Substitutions in a nanobody against a Nocardioides albidus conjugal transfer protein

The target is a conjugal transfer protein from Nocardioides albidus.

Target sequence: MARHPATPTHLSDMQSRHMRITMKRRAWEAIRSEVAAAPDDLETGGILLGKDTNGGVTISVAGDPGPNAVHEPTRFLRDLNHAQRVAAAGWEHDQSVWVGEWHTHPRSNPVPSPIDIDSYLRHLADDELEFDCFISIIVSPSYEPAVAACWVVTRDAATLTPLTIESDTA

Starting nanobody, numbered sequentially: QVQLVESGGGLVQAGGSLRLSCAASRSIKGFNRLGWYRQAPGKQRELVADISSRGRTNYADSVKGRFTIARDNAKNTAYLQMNSLKPEDTAVYYCNARLRSPGGYDLWGQGTQVTVSS

Here is the predicted structure of the unmutated complex.
């Protein structure tokens, strides 16, 4: 089935299918720490900050939920003011920008719910944000060991994508 | 803290030109929107022009065809070229930048005075 446009460039299609998502060790450890501290049956999460890299995105910060977040068994609602402070600090530190979010599914698989998808699509549709894609990392801590899935979400699809954790030393 | 510093304002005769610059203290590649607003005495601040990170531009009707906005990511600078200036263009011009952030996050410059004499 050929729906390819007649344009000469394939780079956006190739980036969508072959995006590399890399996370710095410290960002991954921040997620692990929050998951370990959270009640077993309530969702937690935060925003993801990063930068475009050659052929993908490198995530340098996973934000904590903040004191005013809403934690429910099937819903996490971020503390907006806290998330804004996290984003500003990341920009100040290394010019990283908002690239996505992470959250937990304490009692279910690491697949975006319809509510998750609707939220991501609203971000993708917001002309002020100019997302080419939105990264969603969902952690299911009830598995042994805990399972994380990384999704690259566009207006057309949510694509399960490998997540590489890199060393902070290199 | 990211800072925006405007320059290039001044006094110019009607029909003349000025080029405003907005220099950022950090890389502007993360700004998903850079723009210029203006405020004349006794009036509300209004959008003059903005430019997205992808290069899409938007202009107020009153300046279309006379003003051009550009961004130079390598120099961390946005520019507003103002041609065919009119006395009505007299205002303080403010640089504005939006970082891609939940709920939006705007930064503002201090403003630069543009005065167009008849």
């Amino acid at each position: 089935m050929a729906r390819h446009p007649a344009t000469p460039t394939h780079l956006s299609d190739m980036q969508s299918r072959h995006m590399r998502i890399t996370m710095k060790r410290r960002a991954w450890e921040a997620i692990r720490s929050e998951v370990a501290a959270a009640p077993d049956d309530l969702e937690t999460g935060g925003i993801l900050l990063g930068k475009d890299t050659n052929g993908g995105v490198t995530i340098s910060v996973a934000g904590d939920p903040g004191p005013n977040a809403v934690h429910e068994p099937t819903r996490f609602l971020r503390d907006l003011n806290h998330a804004q402070r996290v984003a500003a600090a990341g920009w100040e530190h290394d010019q990283s920008v908002w690239v996505g979010e992470w959250h937990t599914h304490p009692r279910s698989n690491p697949v975006p719910s319809p509510i998750d998808i609707d939220s991501y699509l609203r971000h993708l549709a917001d002309d002020e944000l100019e997302f080419d894609c939105f990264i969603s990392i969902i952690v299911s801590p009830s598995y042994e060991p805990a399972v994380a899935a990384c999704w690259v979400v566009t207006r057309d699809a949510a694509t399960l994508t490998p997540l590489t954790i890199e060393s902070d030393t290199a | 803290q990211v800072q925006l510093v405007e320059s290039g304002g001044g006094l110019v005769q009607a029909g003349g030109s000025l080029r405003l610059s907005c220099a950022a203290s950090r890389s502007i590649k993360g700004f998903n929107r850079l723009g210029w607003y203006r405020q004349a005495p006794g009036k509300q601040r209004e959008l003059v022009a903005d430019i997205s990170s992808r290069g899409r531009t938007n202009y107020a009707d009153s300046v279309k065809g006379r003003f051009t906005i550009a961004r130079d990511n390598a120099k961390n600078t946005a520019y507003l070229q103002m041609n065919s200036l009119k006395p009505e263009d007299t205002a303080v011009y403010y640089c504005n930048a939006r970082l891609r952030s939940p709920g939006g996050y705007d930064l503002w410059g201090q403003g630069t005075q543009v005065t167009v004499s008849s």

All structures and binding effects described here are computed, and none is measured in the laboratory.

Round 1 makes F31I in CDR1, where Phe31 rests against target Trp91. The predicted effect on binding, judged against the starting sequence, is neutral. Ile31 keeps the Trp91 contact, which suggests that an aromatic ring is not needed here. The starting design remains the parent sequence, which is replaced only when a round improves on it.

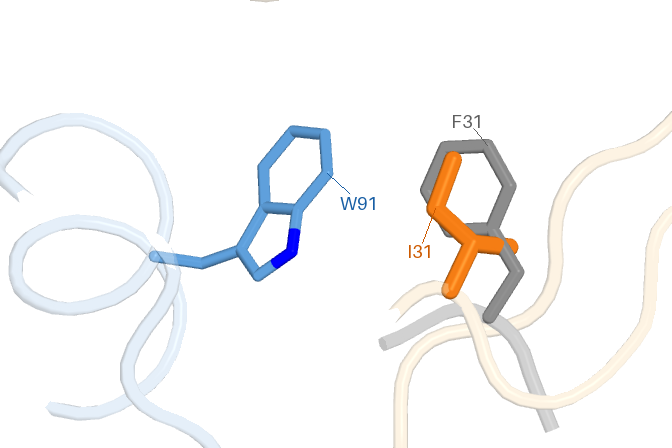
F31I beside target Trp91, with the old side chain in gray, the new one in orange and the target in blue. Throughout, dashed lines are the polar contacts of just the one model drawn; the text goes by what most predictions agree on, which may be fewer bonds.

Round 2 makes P102V in CDR3. Pro102 sits against target Ile47, Ala83 and Trp98, and its backbone hydrogen-bonds to target Gln84. If P102V is introduced, binding is predicted to weaken sharply. The variant cannot be placed reliably on the target, so its contacts are unknown. Proline may both fit this hydrophobic patch and hold the loop in shape.

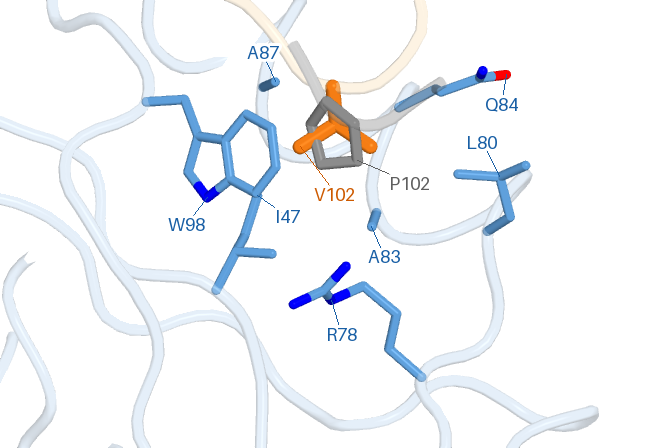
P102V with target Ile47, Ala83, Gln84, Trp98 and nearby residues.

Round 3 makes R26N/R54K. Arg26 in CDR1 lies against target Trp91, while Arg54 in CDR2 rests on target Glu130, hydrogen-bonds to its backbone and forms a salt bridge with Asp132. The variant shows essentially unchanged predicted binding. Asn26 only grazes the target, Lys54 keeps just the salt bridge, and binder Ser53 loses its bonds to Glu130. The lost contacts appear dispensable in this background.

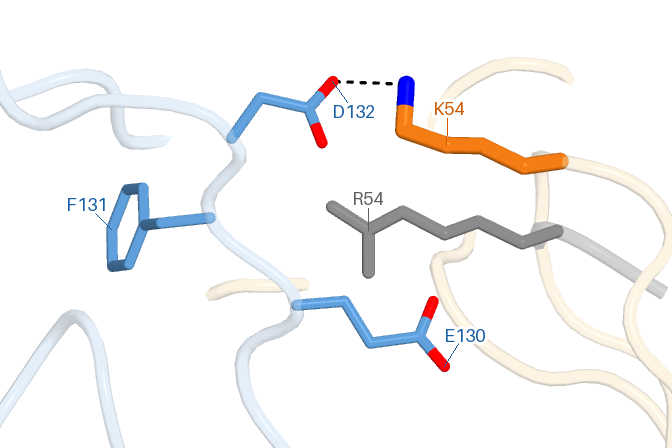
R54K with target Glu130, Phe131 and Asp132.

Round 4 makes F31L/N32Y in CDR1, where Phe31 contacts target Trp91 and Asn32 hydrogen-bonds to the backbone of target Glu128. The computed effect on binding is neutral. Neither new residue holds a steady contact, so the two original interactions probably add little on balance.

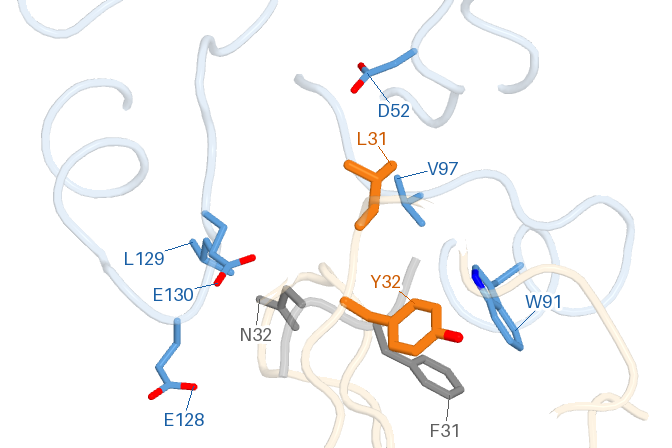
F31L/N32Y with target Trp91, Val97, Glu128, Leu129 and Glu130.

Round 5 makes S101A/G103N in CDR3. Ser101 brushes target Gln84, Ala87, Trp98 and Leu129, and Gly103 brushes target Leu80 and Gln84. With this pair introduced, binding is predicted to improve, and the variant becomes the parent sequence. Ala101 stays in light contact, while Asn103 lies against target Leu80 and hydrogen-bonds to Asn81. Its backbone also bonds to Gln84 as that of Pro102 lets go, and binder Arg100 gains a bond to the backbone of target Leu129. Fuller contact with the target helix is a plausible cause, although neither substitution is tested alone.

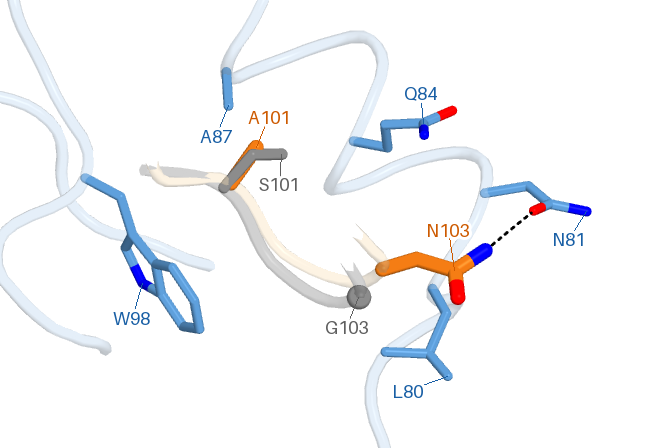
S101A/G103N with target Leu80, Asn81, Gln84, Ala87 and Trp98.

Round 6 makes G30A in CDR1, where Gly30 skims target Trp91 and Val97. The variant shows about the same modelled binding as the parent sequence. Ala30 settles against Trp91, but one added methyl group seems too little to matter.

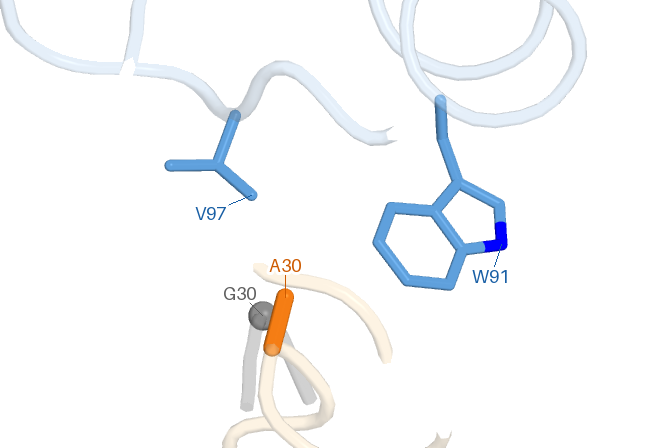
G30A with target Trp91 and Val97.

Round 7 makes N32V, replacing the asparagine that hydrogen-bonds to the backbone of target Glu128. The predicted effect on binding is an improvement, and N32V joins the parent sequence. Val32 makes only glancing contact with target Glu128, Leu129 and Glu130, so the contacts do not explain the gain. A compact, branched side chain may help shape CDR1.

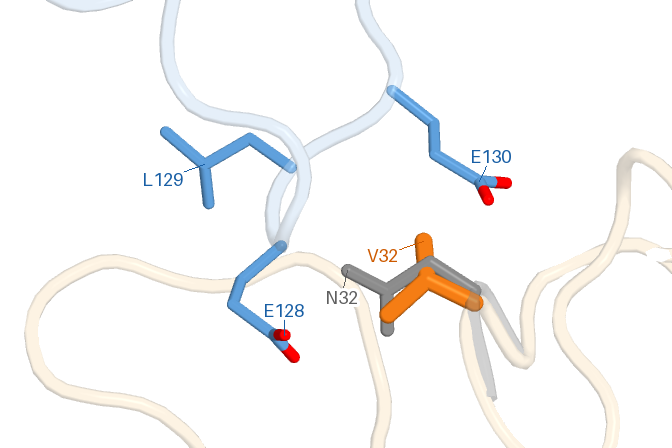
N32V with target Glu128, Leu129 and Glu130.

Round 8 makes R100W in CDR3. Arg100 lies against target Trp98, Leu129 and Phe131 and hydrogen-bonds to the target backbone at Trp98, Leu129 and Glu130. If R100W is introduced, binding is expected to weaken. Trp100 contacts target Val97 and Phe131 and has hydrogen bonds to the Trp98 and Leu129 backbone, but none to Glu130. Although binder Val32 and Arg54 gain contacts, an indole probably cannot replace a guanidinium group that serves several backbone carbonyls at once.

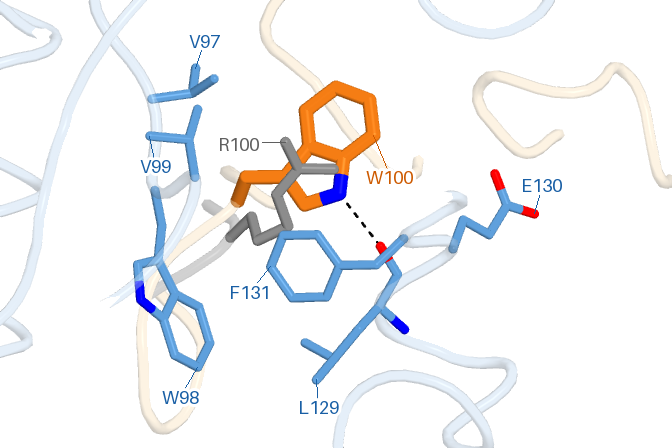
R100W with target Val97 to Val99 and Leu129 to Phe131.

Round 9 makes F31H/R33I in CDR1. Phe31 touches target Trp91, and Arg33 forms a salt bridge with target Glu128. The variant shows little change in predicted binding. His31 hardly engages the target, and Ile33 leans on Glu128. Elsewhere in the binder, Ile28 reaches Trp91 and Arg98 takes up a salt bridge with Glu128, which may offset the losses.

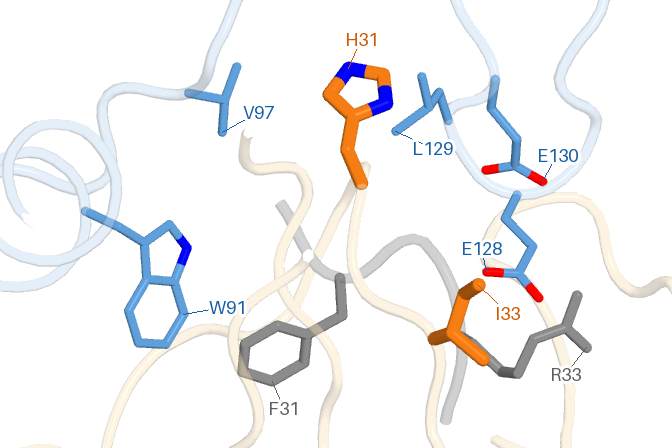
F31H/R33I with target Trp91, Val97 and Glu128 to Glu130.

Round 10 makes V32H/R56H. Val32 grazes target Glu128 to Glu130, while Arg56 in CDR2 hydrogen-bonds to the backbone of target Asp127 and pairs with the charge of Glu130. Judged against the parent sequence, the computed effect on binding is a reduction. His32 bonds to the Glu128 backbone and touches Leu129, His56 has no lasting contact, and binder Arg33 gains a salt bridge with Glu130. The cost could come from giving up the valine, the arginine or both.

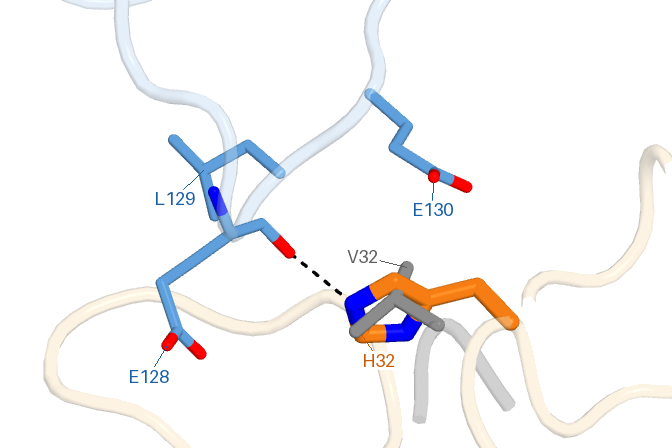
V32H with target Glu128, Leu129 and Glu130.

Round 11 makes F31I/S53G. Phe31 rests on target Trp91, and Ser53 in CDR2 hydrogen-bonds to target Glu130 through both backbone and side chain. With these substitutions, binding is predicted to improve, and both enter the parent sequence. Ile31 stays on Trp91, Gly53 keeps the backbone bond, and the backbone of binder Arg54 gains a bond to Glu130. Glycine may let CDR2 close more snugly around the carboxylate. The neutral result for F31I in round 1 points toward S53G, but comes from a different parent sequence.

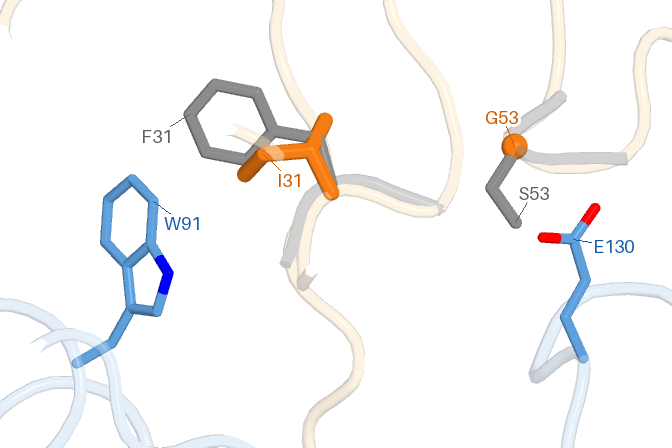
F31I/S53G with target Trp91 and Glu130.

Round 12 makes S52L/A101V. Ser52 in CDR2 hydrogen-bonds to target Glu130, and Ala101 lightly touches target Ala87, Trp98 and Leu129. The variant shows reduced predicted binding. Leu52 loses the hydrogen bond, Val101 presses against target Gln84 and Ala87, and binder Ile28 and Lys29 replace Ile31 at target Trp91. Either the missing hydroxyl or the extra bulk against the helix could be responsible.

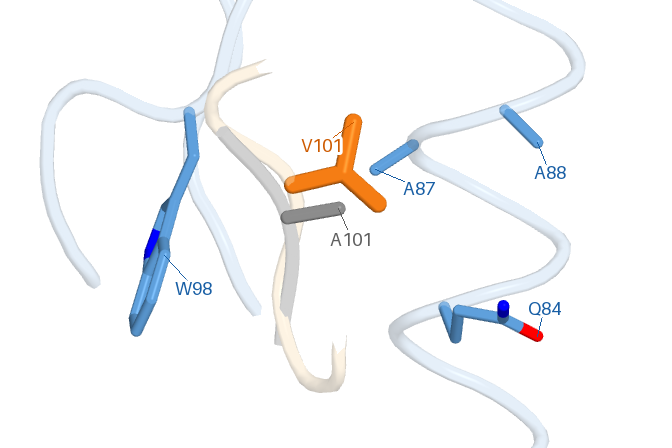
A101V with target Gln84, Ala87, Ala88 and Trp98.

Round 13 makes R56K. In the current parent sequence, Arg56 lies against target Asp127. The modelled effect on binding is neutral. Lys56 makes no stable contact, while the backbone of binder Lys29 gains a hydrogen bond to target Trp91. The Asp127 contact seems minor, though the retained positive charge may still suit this acidic loop.

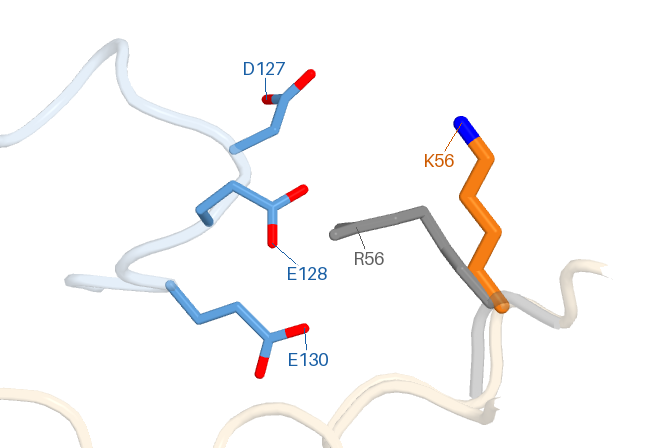
R56K with target Asp127, Glu128 and Glu130.

Round 14 makes V32A, at the valine that skims target Glu128, Leu129 and Glu130. If V32A is introduced, binding is predicted to weaken greatly. Ala32 no longer reaches Leu129, binder Arg33 loses its salt bridge with Glu128, and binder Arg54 loses its bond to the Glu130 backbone. Valine may therefore act indirectly, supporting nearby binder residues in a way that alanine is too small to do.

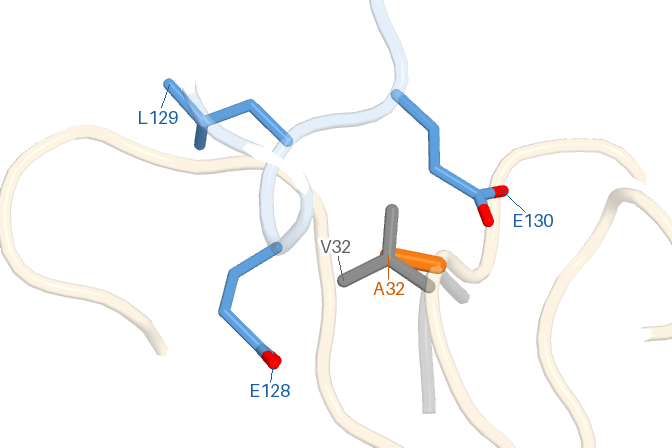
V32A with target Glu128, Leu129 and Glu130.

Round 15 makes G53A/L99W. The Gly53 backbone hydrogen-bonds to target Glu130, and Leu99 in CDR3 sits against target Trp91. The variant shows much weaker computed binding. Ala53 and Trp99 keep those same interactions, so the contacts leave the drop unexplained. Strain in CDR2 and crowding at Trp91 are both possible.

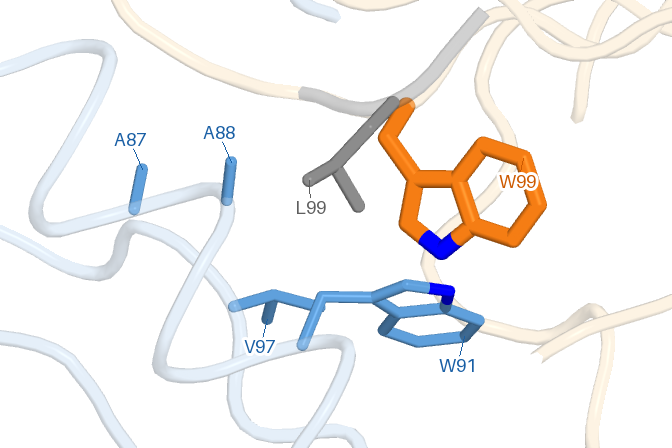
L99W with target Ala87, Ala88, Trp91 and Val97.

The best design is the round 11 variant, which carries F31I/N32V/S53G/S101A/G103N. It is predicted to bind far better than the starting nanobody, and its interface is modelled with confidence.

Final sequence: QVQLVESGGGLVQAGGSLRLSCAASRSIKGIVRLGWYRQAPGKQRELVADISGRGRTNYADSVKGRFTIARDNAKNTAYLQMNSLKPEDTAVYYCNARLRAPNGYDLWGQGTQVTVSS

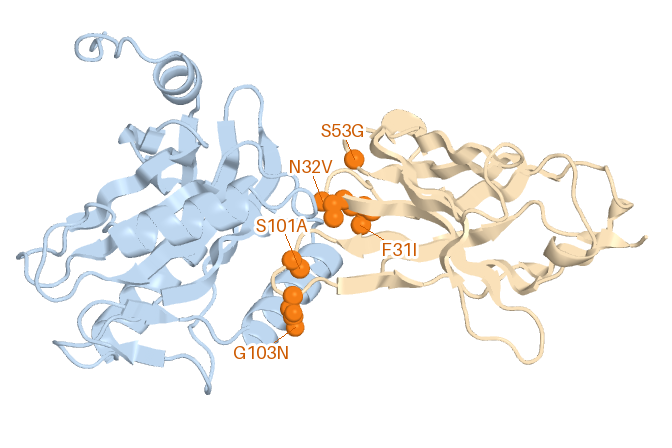
The final complex, with the target in pale blue, the binder in pale orange and the side chains that differ from the start as orange spheres.

Against this target, the predictions favor a binder anchored by CDR3. Arg100 offers hydrogen bonds to the target backbone, and Pro102 fits the hydrophobic patch of target Ile47, Ala83 and Trp98. A small Ala101 together with a polar Asn103 suits the helix around target Gln84. Target Trp91 is covered by the aliphatic binder residues Val2, Ile31, Leu99 and Leu107, with position 31 fairly tolerant of change.

At the target's acidic loop, from Asp127 to Asp132, the predictions favor valine at binder position 32 and a CDR2 with small residues, Ser52 and Gly53, donating hydrogen bonds to target Glu130. Basic side chains at binder positions 33, 54 and 56 complement the loop's charge, though each arginine is replaced in some variant without a predicted loss. The substitutions to avoid are P102V, V32A and the pair G53A/L99W above all, followed by R100W and the pairs V32H/R56H and S52L/A101V.